Client: The target is glutaredoxin from Bacillus.

Target sequence: MMQRRKNKMIKITVFTKNNCNDCKRLNLMLDNFPSDVATLDVTYFNVEEPENAHFIQDYDLMAMPALRIENDDIIHGFQEGKVMTRLGV

Starting minibinder sequence: QKSKIPVLDFKNAKSEADYKAAVKALEEAEKDGATEVEVIDEDGEVLVLFLKYVLKLLRLFLQ

This is the structural model for those sequences.
């Protein structure tokens, strides 16, 4: 047996804004996550798009970028240490 | 004895200079044989991560 590679999928929702360096850094972080650890299913919403503006109030978004890993509490702002430790490895 | 594992502390916001210093420190630790890094997150929570992954990310942040 050799199921070294686990196929868990981690759902991540990211809220972004325009002209956002920290949003770019978060995207780089997620795009370069080691795929042999887990598969990240990432959905991005730019809250400056009219159809997405309601997320700011709905989730009480305090800073961009913001992200939710699975059903955990939202991480407000670019806190790369939290993202690294919550995704593990 | 063995915690020659480098430590990276994210409790404070990181400037470009901070990212550059972290890259240098991890590169030096990697040359000394380290494969892991102890990361302290913004809340003080600690986890051990793969040094190559963290180093790759820090380098990307500087581009």

Consultant: Every structure and every change in binding here is predicted, not measured.

Client: Any binding penalty from E42L in the binder?

Consultant: Yes, a large predicted penalty. Binder E42 sits in a loop, lies against target Q79, G81 and K82, and hydrogen-bonds to the backbone of target E80, G81 and K82. A leucine side chain cannot form those bonds, which may explain the loss, although this design cannot be placed reliably on the target.

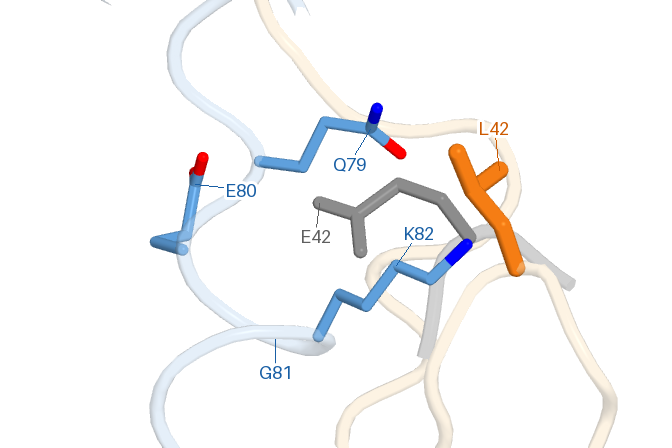
E42L is shown near target Q79, E80, G81 and K82, with the old side chain gray, the new one orange and target residues blue. These views use one predicted model apiece and draw its polar contacts as dashes; a bond that most other predictions lack is treated as absent in the text.

Client: How does L57F compare with the starting design?

Consultant: It probably outperforms it by a wide margin. On the binder's second helix, L57 touches only target M29. Phenylalanine keeps that contact and reaches target F33, P34, M84 and V89, so the ring seems to fill a hydrophobic patch that leucine leaves partly bare. Binder Y53 also gains a hydrogen bond to target D36, and binder K56 to the backbone of target N32. This becomes the working design.

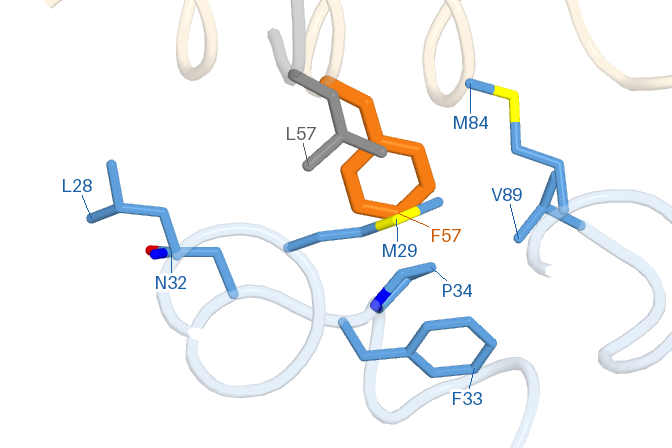
L57F is shown among target M29, F33, P34, M84 and V89.

Client: Does E42R undermine what the working design already does well?

Consultant: Yes, it is predicted to undermine it badly. Arginine forms a salt bridge with target D22 and still touches target Q79, but the backbone hydrogen bonds disappear. Binder D41 and E45 gain salt bridges to target K82, while binder F10 and Y19 lose some packing. The new charge pairs apparently cannot replace glutamate's hold on the backbone.

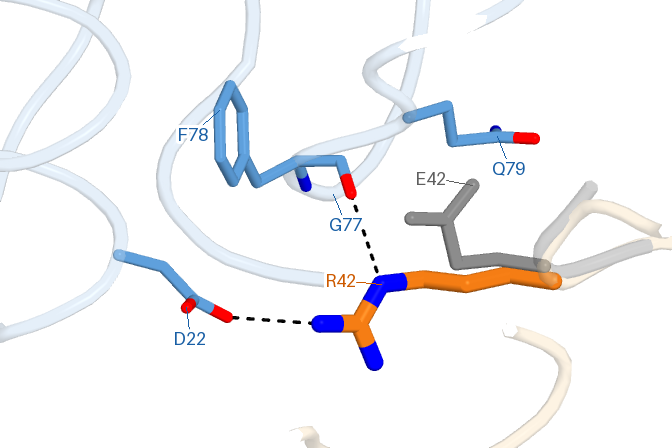
E42R is shown near target D22, F78 and Q79, with the old binder laid onto the new pose.

Client: Does Q63Y reduce binding to the target?

Consultant: Yes, predicted binding falls sharply. Q63, at the binder's C-terminus, only grazes target L28, and tyrosine finds no lasting partner. Binder V39 and L49 gain packing, but target R25 loses its contact with binder Y19 and its hydrogen bond to the backbone of binder F61. The cost may therefore arise away from the swap.

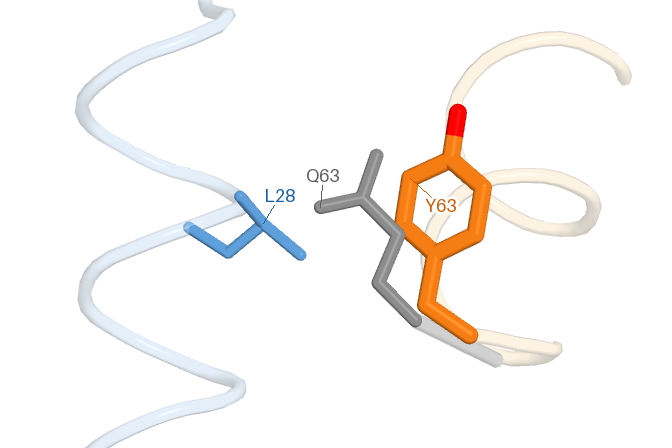
Q63Y is shown with target L28.

Client: Does E42H compromise binding relative to the working design?

Consultant: Yes, it is expected to compromise it severely. Histidine touches target Q79 and hydrogen-bonds to target E80, but does not reproduce glutamate's bonds along the backbone. Binder F10 and Y19 again lose packing, and the salt bridges from binder D41 and E45 to target K82 again fail to compensate. Simply being polar seems insufficient here.

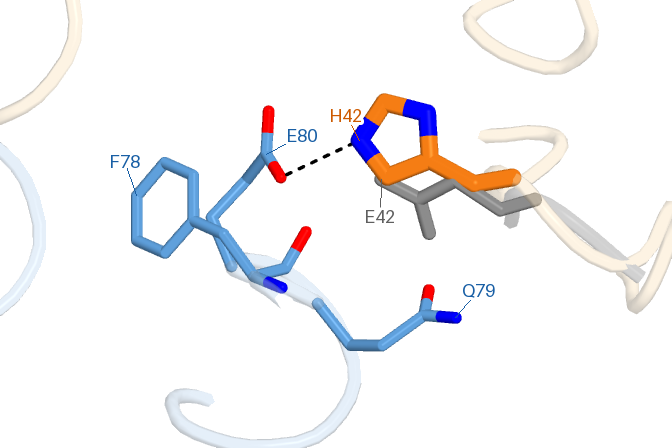
E42H is shown near target F78, Q79 and E80, with the old binder laid onto the new pose.

Client: In terms of binding, is E42D an improvement or a regression?

Consultant: A large predicted regression. Aspartate keeps the negative charge and the contact with target Q79, yet loses the backbone hydrogen bonds, and binder D43 loses its packing against target K82. Since aspartate is one carbon shorter, the likely lesson is that the carboxylate needs glutamate's reach.

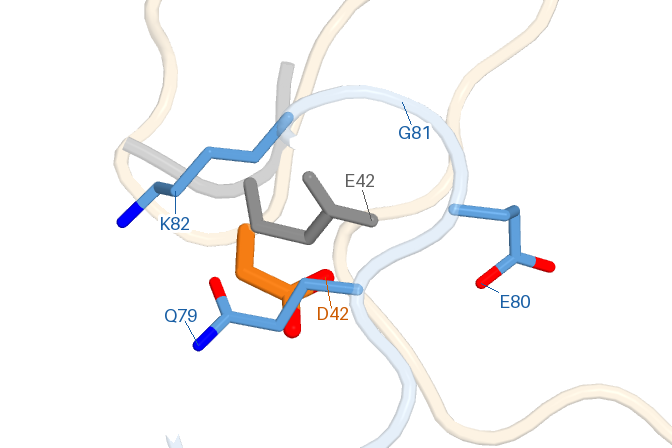
E42D is shown beside target Q79, E80, G81 and K82.

Client: Any binding penalty from L60Y?

Consultant: Yes, a heavy one in the predictions. L60, on the binder's second helix, rests against target L28 and N32. With tyrosine, the binding arrangement is too uncertain to describe. A long, rigid ring may fit poorly where the smaller leucine sits comfortably.

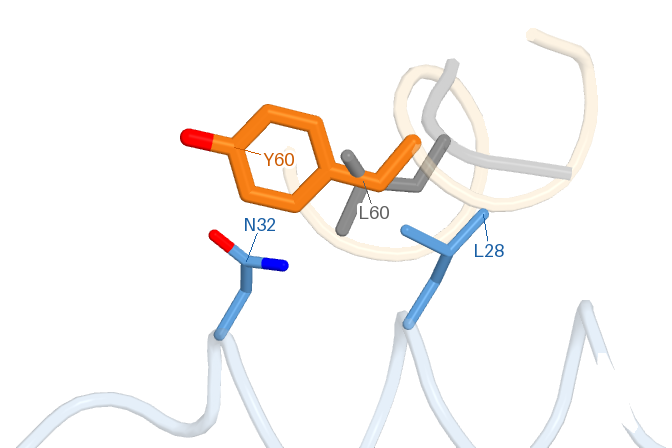
L60Y is shown near target L28 and N32, with the variant laid onto the earlier design's pose.

Client: How does E42V measure up against the working design?

Consultant: It probably falls far short. Valine touches target Q79 and K82, but its side chain cannot hydrogen-bond to their stretch of backbone. Binder D43 also loses packing against target K82, and binder K56 loses its bond to target N32. As with leucine, nonpolar bulk appears to be no substitute for the carboxylate.

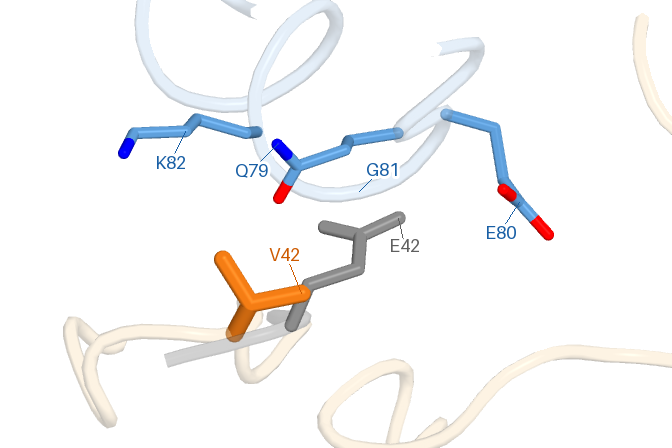
E42V is shown beside target Q79, E80, G81 and K82.

Client: Does F10V undermine the working design?

Consultant: Yes, modelled binding is much weaker. From a binder loop, F10 covers target E80, G81 and M84, whereas valine just brushes G81. Glycine has no side chain, so a broad ring can lie close to the helix there, and valine is probably too short to do the same. Binder F57 also loses touch with target P34, and binder L60 with target L28.

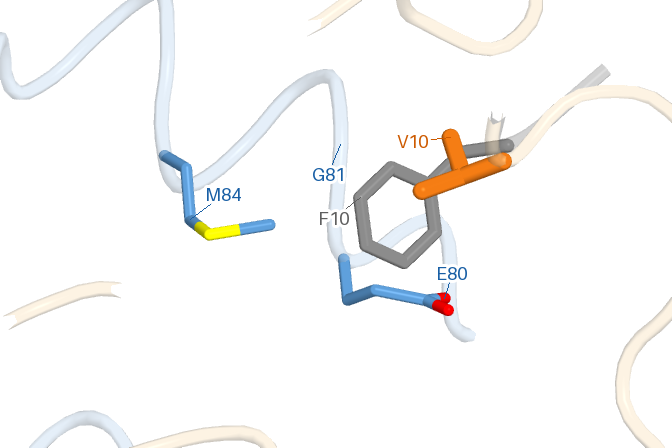
F10V is shown with target E80, G81 and M84.

Client: Does L60F reduce binding?

Consultant: Yes, it is predicted to reduce it greatly. No dependable arrangement emerges, so what replaces leucine's contacts with target L28 and N32 is unclear. Phenylalanine lacks tyrosine's hydroxyl and still fares poorly, which suggests that the ring itself is the difficulty.

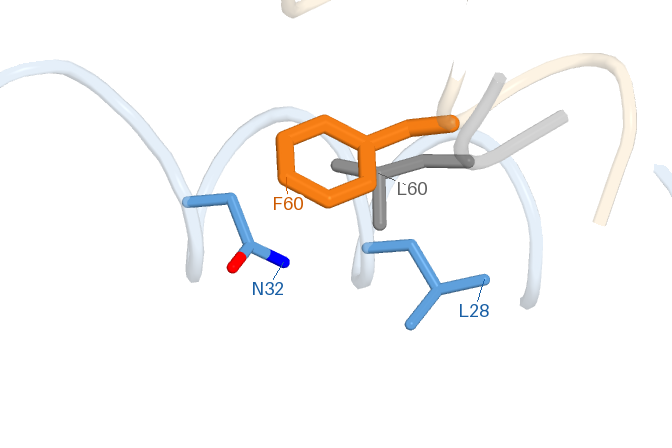
L60F is shown near target L28 and N32.

Client: Does L49D compromise binding?

Consultant: Yes, computed binding is weaker, though the drop is less steep than the earlier ones. L49, on the binder's third strand, meets target M84 and V89, and aspartate keeps only V89. Putting a charge beside these hydrophobic side chains is probably unfavorable. Binder V39 and F50 pick up contacts, but binder Y19 loses target R25.

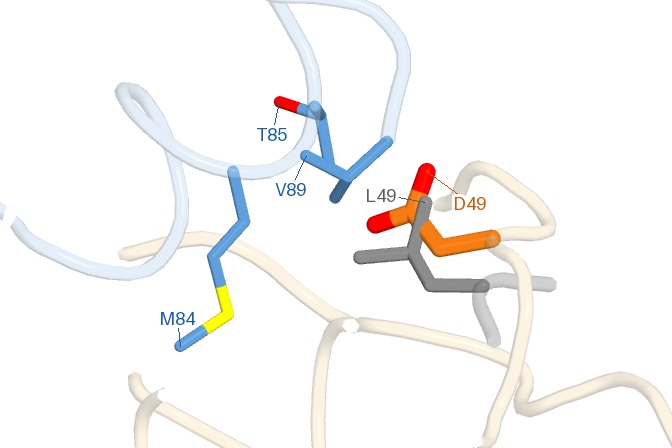
L49D is shown with target M84, T85 and V89.

Client: Is D43W an improvement or a regression over the working design?

Consultant: A regression, and predicted to be large. Binder loop residue D43 forms a salt bridge with target K82. Tryptophan still touches that lysine and hydrogen-bonds to target Q79, but cannot pair charges. Binder D41 and E45 bridge to the lysine instead, so charge may be only part of the story. Binder Y19 and L60 also lose contact with target R25 and L28, respectively.

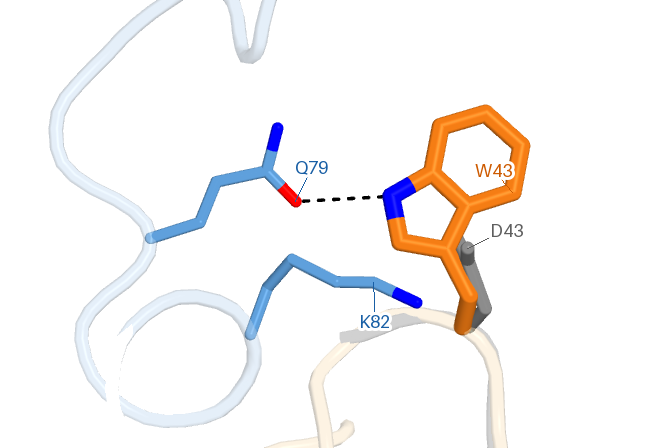
D43W is shown beside target Q79 and K82.

Client: Any binding penalty from Y19F?

Consultant: Yes, a large one is expected. Y19, on the binder's first helix, lies against target R25 and E80 and hydrogen-bonds to the latter. Phenylalanine still touches E80 but loses the bond and the R25 contact, and binder F61 loses packing against that arginine too. The swap removes only a hydroxyl, so that group probably helps seat this part of the binder.

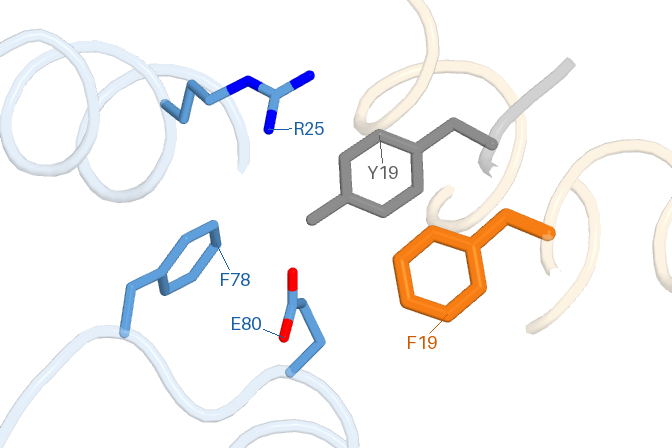
Y19F is shown with target R25, F78 and E80.

Client: How does Q63F compare with the working design?

Consultant: It probably underperforms, though less severely than Q63Y. Glutamine's light touch on target L28 gives way to no stable contact. As with tyrosine, binder V39 and L49 gain packing, while binder Y19's contact and binder F61's hydrogen bond with target R25 are lost. The contacts do not explain why the two rings differ in cost.

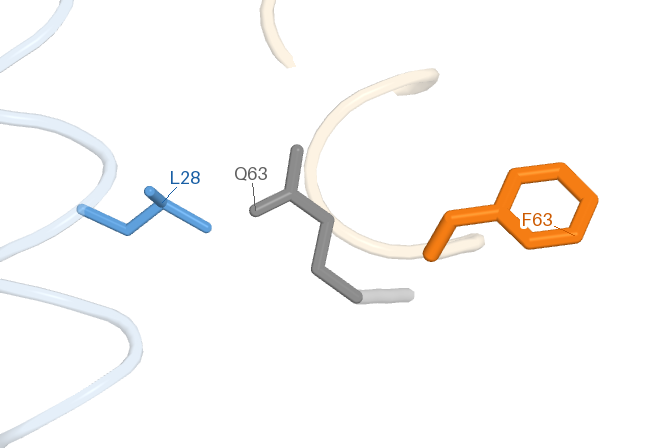
Q63F is shown with target L28.

Client: Does L60H undermine what the working design does well?

Consultant: Yes, the predictions show a major setback. Leucine sits against target L28 and N32, but the histidine design has no trustworthy placement. Histidine is smaller and more polar than phenylalanine, so the common problem at this position may be flat ring shape rather than size alone.

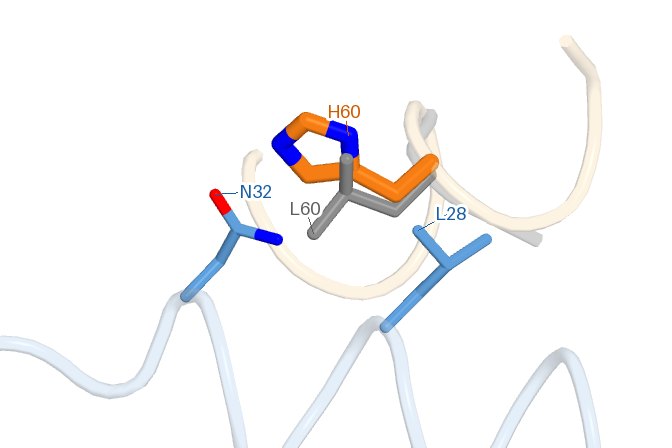
L60H is shown near target L28 and N32, with the variant laid onto the earlier design's pose.

Client: Does L47K reduce binding to the target?

Consultant: No, it increases predicted binding. L47, on the binder's third strand, leans on target T85. Lysine keeps that contact and adds a hydrogen bond to the threonine's backbone, plausibly because its long carbon chain can pack while its amino tip reaches a carbonyl. Binder V39 and L49 also gain contact with target T85, although binder L60 loses target L28. The working design now carries L57F+L47K.

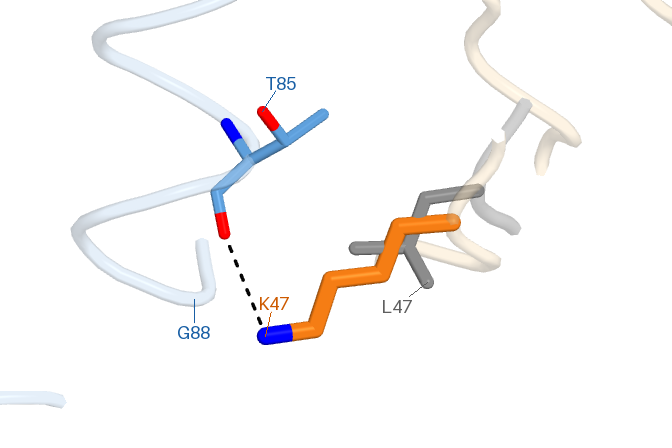
L47K is shown beside target T85 and G88.

Client: Does Y19Q compromise binding relative to that design?

Consultant: Yes, it is predicted to compromise it greatly. Glutamine only skims target E80, losing tyrosine's hydrogen bond there and its contact with target R25. The backbone of binder F61 also loses its bond to that arginine. Together with Y19F, this suggests that the position needs both the ring's reach and the hydroxyl at its tip.

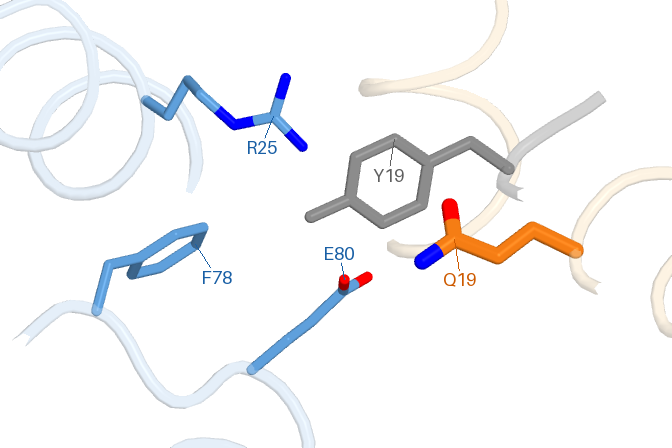
Y19Q is shown with target R25, F78 and E80.

Client: Which design ranks best overall?

Consultant: The one with L57F+L47K. It is predicted to bind far better than the start, and its interface is modelled with confidence.

Final sequence: QKSKIPVLDFKNAKSEADYKAAVKALEEAEKDGATEVEVIDEDGEVKVLFLKYVLKFLRLFLQ

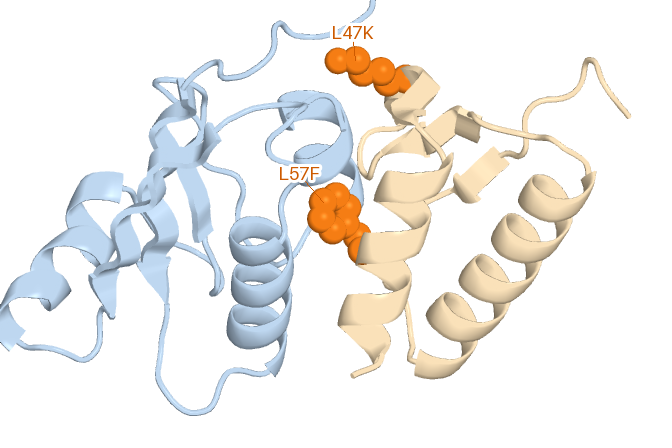
The whole final complex is shown with the target pale blue, the binder pale orange and the L57F+L47K side chains as orange spheres.

Client: What does this target want from a binder?

Consultant: The predictions favor hydrophobic coverage combined with precisely placed polar groups. For coverage, they favor phenylalanine at binder position 57, against target M29, F33, P34, M84 and V89, and another at position 10, over target G81. Leucine is preferred at binder position 49, beside target M84 and V89, and at position 60, beside target N32.

Among the polar contacts, they favor binder E42 reaching the backbone of target E80 to K82, binder Y19 bonding to target E80, binder D43 pairing with target K82, and binder K47 reaching the backbone of target T85. Binder Y53 and F61 also make broad contact, though no swap tests them.

They argue against replacing binder E42, even with aspartate, and against shrinking binder F10 or removing the hydroxyl or ring of binder Y19. They also disfavor aspartate at binder position 49, tryptophan at 43, and aromatic rings at 60 or 63. Among these designs, added bulk is favored where the target offers a hydrophobic patch to receive it.